# Mutating a minibinder against an HTH arsR-type domain

The target is a bacterial HTH arsR-type domain-containing protein.

Target sequence: MQIKAMASEVRMSVLRHLADAKKHFGHQWSADPEEFGVCMTLIAEAMDISQPTVSRHLDILKQAGFITVRKHQKWSYCKRDEAVIQDYLAWLQQQLSATA

Starting binder: SELERIYREVKANEDMDPEDSEVKMIRLVYRVLDREGVSEEKKREIQRLGKKVMSDFFDELDENEGSLSSKEIHRIMMKYMRKLIDEIMEVLS

The two are predicted to dock like this:
């Protein structure tokens, strides 16, 4: 599941943008993009794709555990789960490291 | 003005997702500021106003303990959008 979630230029771009949410989404007025997360509509605009398409990508990332989704009223905010991403990176490094 | 047009468009469409309405408004505001060559100081002032208005909007929604219908949320959103547009126009005047 996690390998497939990473096998998309769109999903990688989402994760990269969320890694520096203040830089990429500082124009979000409704909530702090770093502390609370970035709303789905702004992510869709940043990726230049439709809302249904971005929703599918975010579901894939969420199901893999790479992001969490918080809701406030009818707003949905996405944030990276840094612990899960770091665990995946450590696992990947272990799998692909050249053995000395 | 473009801000008055987006206000009327959002007001007429009570079924529009509030998140989409907010993003459309914010994007239009920044587009107007860029076209007008507004100073960085005025851009920061408008950003502070926008964040304050959104905070007040959410505070009002939260005071109703999340029991508001979509129509009621729309009405409250239009109140704060009107306030925001009026304040932006004053800064730009």
């Amino acid at each position: 599941m996690q390998i497939k979630a990473m096998a998309s230029e769109v999903r990688m771009s989402v994760l990269r943008h969320l890694a520096d949410a203040k830089k990429h989404f500082g124009h979000q007025w409704s909530a702090d993009p770093e502390e609370f997360g970035v709303c789905m509509t702004l992510i869709a605009e940043a990726m230049d794709i439709s809302q249904p398409t971005v929703s599918r990508h975010l579901d894939i990332l969420k199901q893999a555990g790479f992001i969490t989704v918080r809701k406030h009223q009818k707003w949905s905010y996405c944030k990276r789960d840094e612990a899960v991403i770091q665990d995946y990176l450590a696992w990947l490094q272990q799998q692909l490291s050249a053995t000395a | 003005s473009e801000l008055e047009r987006i206000y009327r468009e959002v007001k007429a469409n009570e079924d529009m997702d509030p998140e989409d309405s907010e993003v459309k408004m914010i994007r239009l505001v920044y587009r107007v500021l860029d076209r007008e060559g507004v100073s960085e100081e005025k851009k920061r002032e408008i950003q502070r106003l926008g964040k304050k208005v959104m905070s007040d909007f959410f505070d009002e929604l939260d005071e109703n303990e999340g029991s508001l219908s979509s129509k009621e949320i729309h009405r409250i959103m239009m109140k704060y959008m009107r306030k925001l547009i009026d304040e932006i126009m004053e800064v730009l005047s």

All structures and binding effects here are computed predictions, not measurements.

## 1. E19D

E19D, in binder helix 2, ranks worse than the starting design, our first parent. Binder Glu19 lies against target Cys39, Thr41 and Trp75, and hydrogen-bonds to the Thr41 side chain and the backbone of Met40, Thr41 and Ser76. The variant cannot be placed reliably, but aspartate keeps the charge, so its shorter reach is the likely problem.

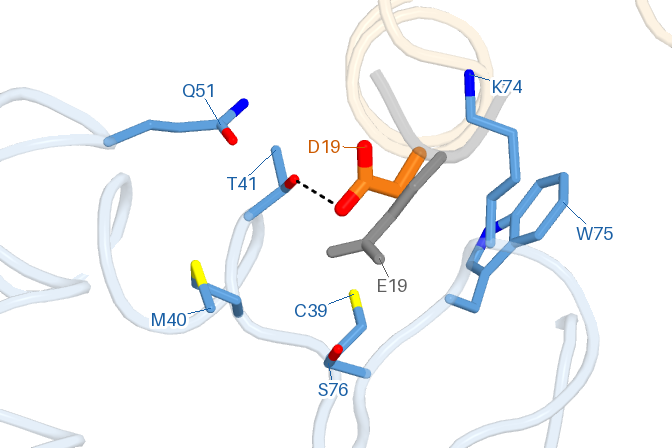
E19D near target Met40, Thr41 and Ser76, with the old side chain gray, the new one orange and target residues blue. The close-ups each come from a single predicted structure, whose polar contacts are dashed; the text counts only contacts that most of the models share.

## 2. I26M and E36L

Pairing I26M with E36L in helix 2 gives a predicted loss. Binder Ile26 rests on target Trp29, while binder Glu36 has no steady partner on the target. The new pose is uncertain, and neither mutation can be blamed separately.

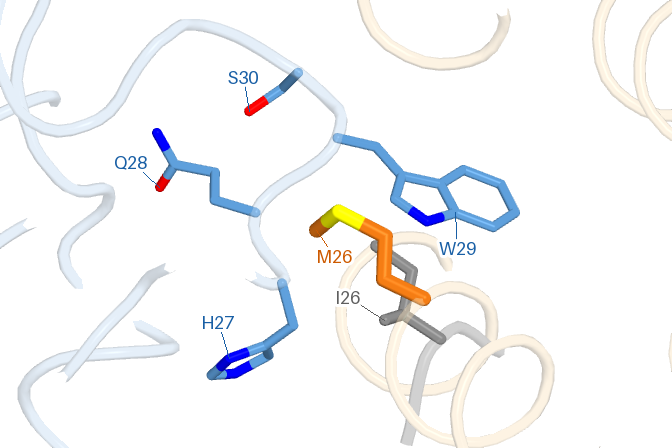
I26M beside target His27, Gln28, Trp29 and Ser30.

## 3. L61K

With L61K in helix 3, the design ranks worse. Binder Leu61 packs against target Gln73. A flexible, charged lysine may replace that nonpolar surface poorly, though no dependable pose shows this.

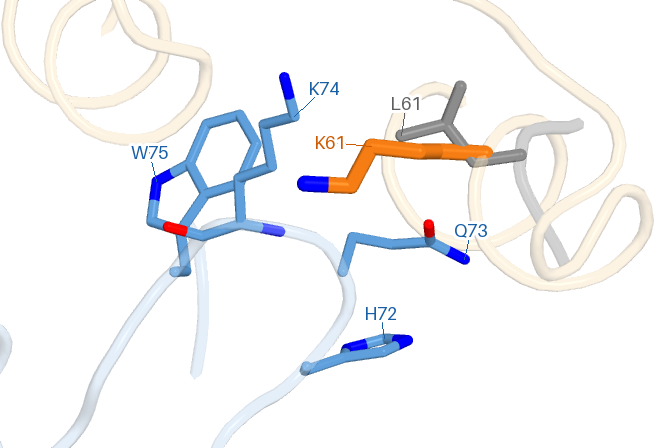
L61K overlaid on the parent's pose, near target His72, Gln73, Lys74 and Trp75.

## 4. S70N

S70N, in helix 4, brings a large predicted gain and becomes the parent. Both serine and asparagine hydrogen-bond to target Lys74. Elsewhere, binder Met54 and Met77 gain packing against target Trp75, while binder Asp62 stops packing against target His72. The longer amide may hold Lys74 in a way that lets neighboring Trp75 settle better.

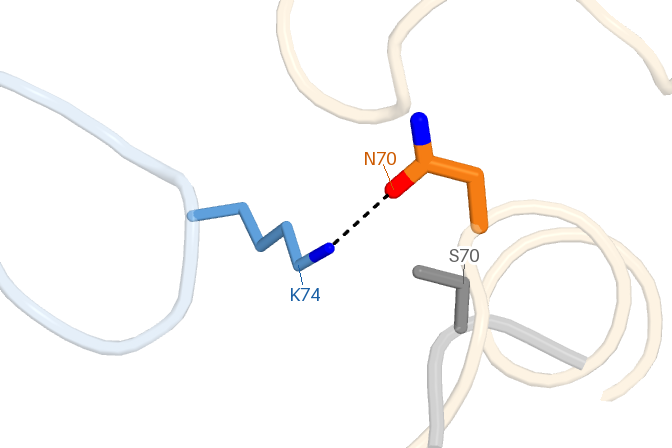
S70N beside target Lys74.

## 5. F57D and L68Q

Together, F57D and L68Q rank far worse than the new parent. Binder Phe57, in helix 3, contacts target Trp75, and the binder's loop residue Leu68 only grazes target Lys74. Trading an aromatic ring for a charge beside tryptophan is plausibly costly, but the mutations are not separated and the pose is unresolved.

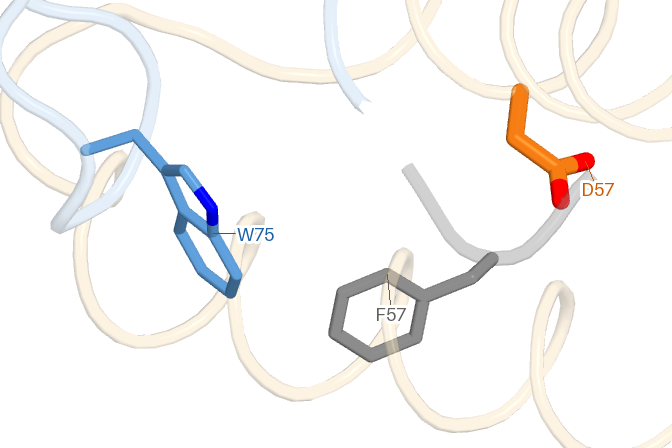
F57D superimposed on the parent's pose, beside target Trp75.

## 6. E19Q and E22K

E19Q with E22K produces a large predicted loss. In the parent, binder Glu19 holds its hydrogen-bond network, and binder Glu22 bonds to target Trp75 and the Ser30 backbone. Neutralizing one carboxylate and reversing the other's charge probably deprives the target's donors of good acceptors, although the new contacts are unknown.

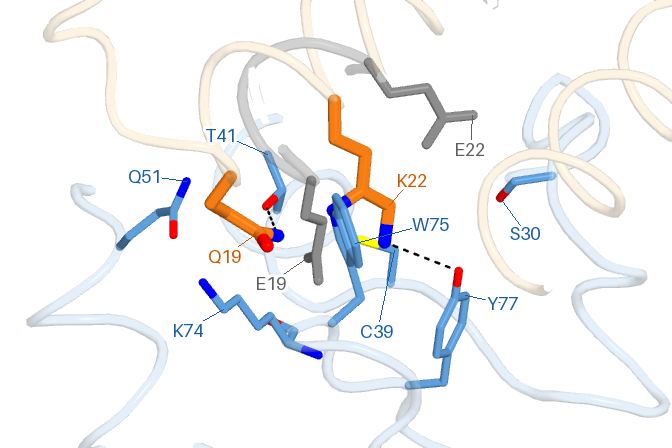
E19Q and E22K among target Ser30, Cys39, Thr41 and Trp75.

## 7. E22Q

E22Q alone ranks far worse. Binder Gln22 keeps the hydrogen bond to target Trp75 and packs against it, but loses the bond to the target's Ser30 backbone. Binder Met77 also loses contact with Trp75. Glutamate accepts hydrogen bonds through both side-chain oxygens, so it may bridge these sites better than an amide.

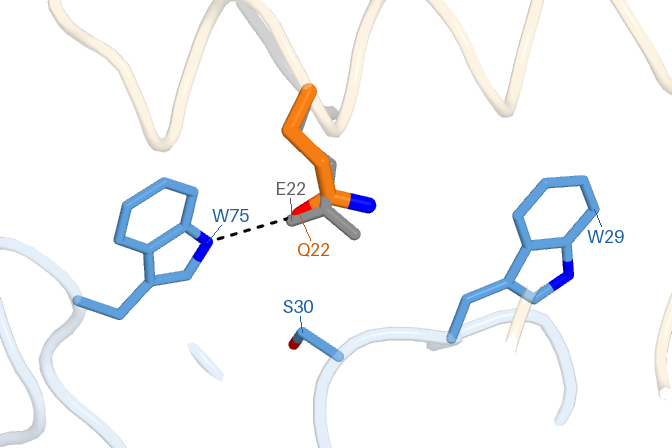
E22Q with target Trp29, Ser30 and Trp75.

## 8. M54F and F57W

The helix 3 pair M54F and F57W gives a large predicted loss. Binder Met54 touches target Trp29, Ser30 and Trp75, and binder Phe57 also meets Trp75. Both replacements are bulkier and may crowd the tryptophans, but without a trustworthy pose this remains an inference.

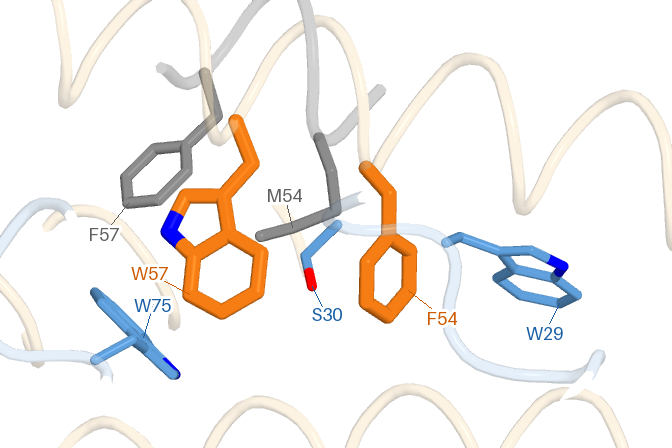
M54F and F57W near target Trp29, Ser30 and Trp75.

## 9. R27Q

The helix 2 variant R27Q ranks far worse. Binder Arg27 lies against target Glu45 and forms a salt bridge with it. Shorter, neutral glutamine cannot supply that charge pairing, which may explain why no clear pose emerges.

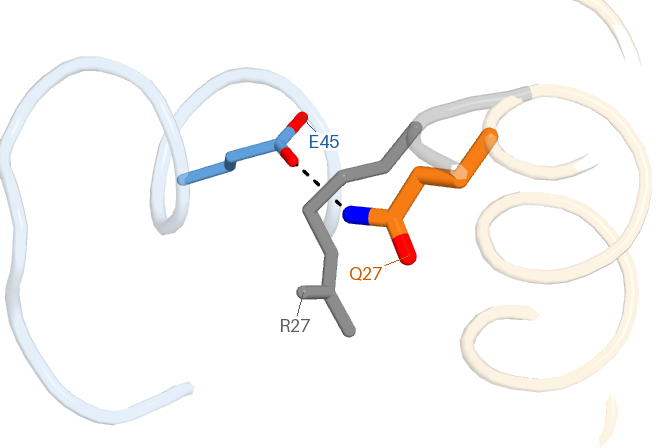
R27Q beside target Glu45.

## 10. M16E and E22Q

Combining M16E with E22Q leads to a large predicted loss. The binder's loop residue Met16 makes no lasting target contact, and the variant's placement is uncertain. E22Q alone already fares badly in this parent, so it could account for the result without M16E.

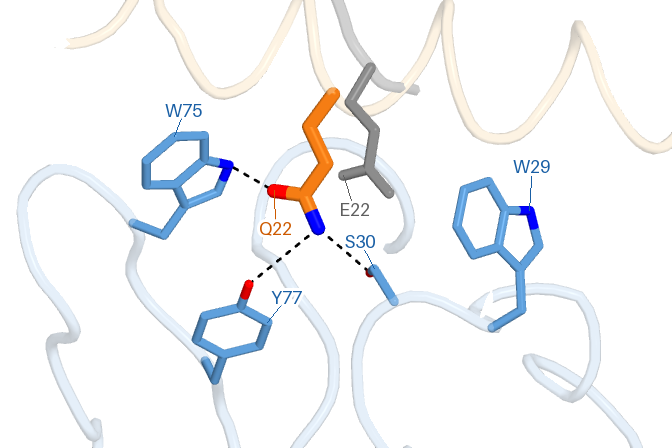
E22Q near target Trp29, Ser30, Trp75 and Tyr77.

## 11. M77L

M77L, in helix 4, ranks better and joins S70N in the parent. Binder Met77 touches target Trp75, whereas Leu77 has no consistent target contact. The contacts therefore do not explain the gain. Leucine is less flexible and favors helices, so it might help the binder's own packing.

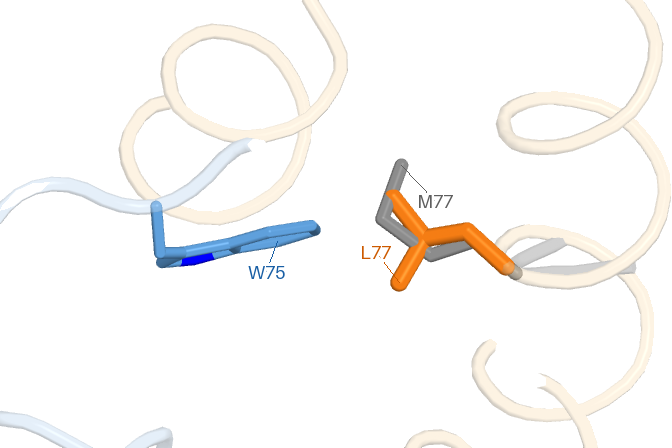
M77L near target Trp75.

## 12. F58M

For F58M, in helix 3, the prediction is a large loss. Binder Phe58 spans target Ser30, His72, Gln73 and Trp75, and methionine keeps all but Ser30. Packing also disappears between binder Glu22 and Met54 and target Trp75, and between binder Met25 and target Trp29. The broad, rigid ring seems to organize the surrounding interface.

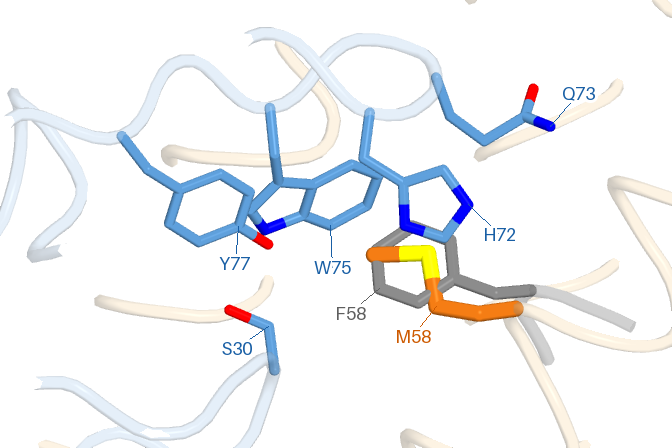
F58M among target Ser30, His72, Gln73 and Trp75.

## 13. I26E and I73T

I26E with I73T yields a predicted gain, and both carry forward. Binder Ile26 packs against target His27 and Trp29; Glu26 instead meets Gln28 and Trp29 and hydrogen-bonds to the Trp29 backbone. Binder Thr73, in helix 4, retains isoleucine's contact with target Lys74.

New hydrogen bonds also link binder Tyr30 to target Trp29 and the His27 backbone, and binder Lys51 to the target's Gly26 backbone. Glutamate may suit this target loop by offering both packing and an acceptor, but neither mutation is tested alone.

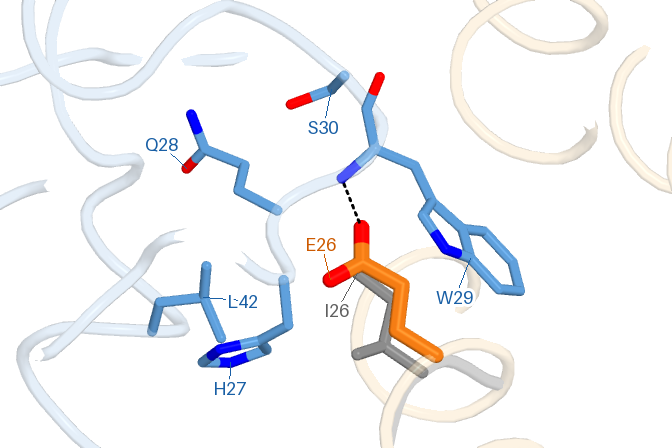
I26E beside target His27, Gln28, Trp29 and Ser30.

## 14. R27Y and D62L

The variant carrying R27Y and D62L ranks far worse. Binder Tyr27 only brushes target Glu45, without arginine's salt bridge. In helix 3, binder Leu62 loses aspartate's hydrogen bonds to target His72 and Gln73 and scarcely reaches Gln73. Binder Pro18 and Asn70 also lose packing against target Lys74, as does binder Phe58 against His72. Either mutation could be responsible, since each removes a polar pairing.

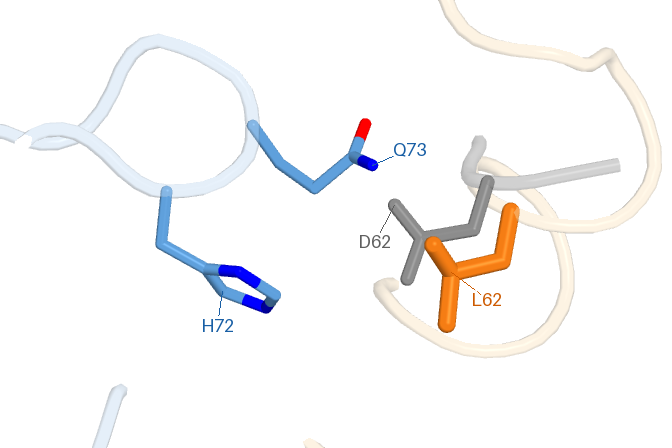
D62L beside target His72 and Gln73.

## 15. E19Y and L61Q

E19Y plus L61Q results in a large predicted loss, with no reliable pose. A bulky tyrosine is unlikely to reproduce binder Glu19's bonds to the target backbone, and glutamine may disturb binder Leu61's packing against target Gln73. Their shares cannot be separated.

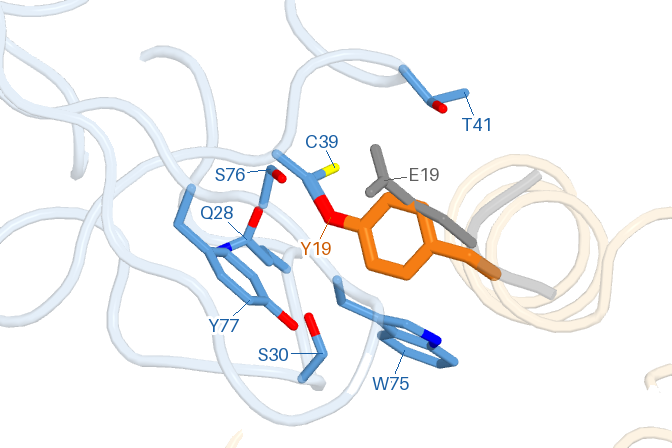
E19Y among target Cys39, Thr41, Trp75 and Ser76.

## 16. E22Q

In the current parent, E22Q ranks about the same and is not retained. Binder Glu22 and Gln22 both pack against target Trp75 and hydrogen-bond to it. Unlike the parent of variant 7, this one has no bond from Glu22 to the target's Ser30 backbone, so glutamine may have less to lose. A mutation's effect can depend on its background.

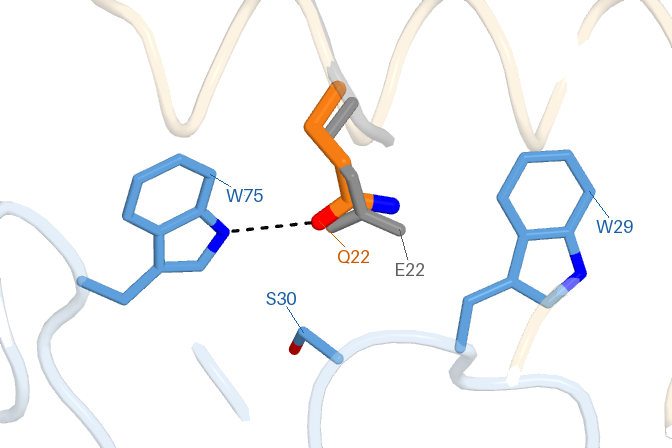
E22Q beside target Trp29, Ser30 and Trp75.

## The resulting design

The best design carries I26E, S70N, I73T and M77L. It ranks far better than the start, and its interface is confidently predicted.

Final binder: SELERIYREVKANEDMDPEDSEVKMERLVYRVLDREGVSEEKKREIQRLGKKVMSDFFDELDENEGSLSNKETHRILMKYMRKLIDEIMEVLS

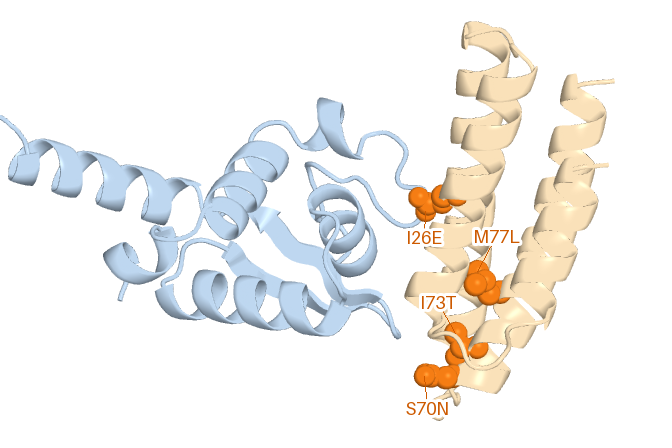
The final complex, with the target pale blue, the binder pale orange and side chains that differ from the start as orange spheres.

## What this target wants

On binder helix 2, the predictions favor Glu19 reaching the target backbone at Met40, Thr41 and Ser76, and Arg27 pairing with target Glu45. Binder Glu26, favored together with Thr73, adds a backbone bond at target Trp29. Glutamate is the safer choice at binder position 22, where glutamine is tolerated only in the later background.

On helix 3, they favor nonpolar binder Met54, Phe57 and Phe58 around target Trp75, with binder Leu61 packing against target Gln73 and binder Asp62 bonding to target His72 and Gln73. On helix 4, they prefer binder Asn70, an amide facing target Lys74, and leucine at binder position 77.

The predictions argue against shortening binder Glu19, neutralizing Arg27, removing the Phe58 ring or putting lysine at position 61. Paired mutations also suggest avoiding extra bulk at binder positions 54 and 57, or a charge at 57.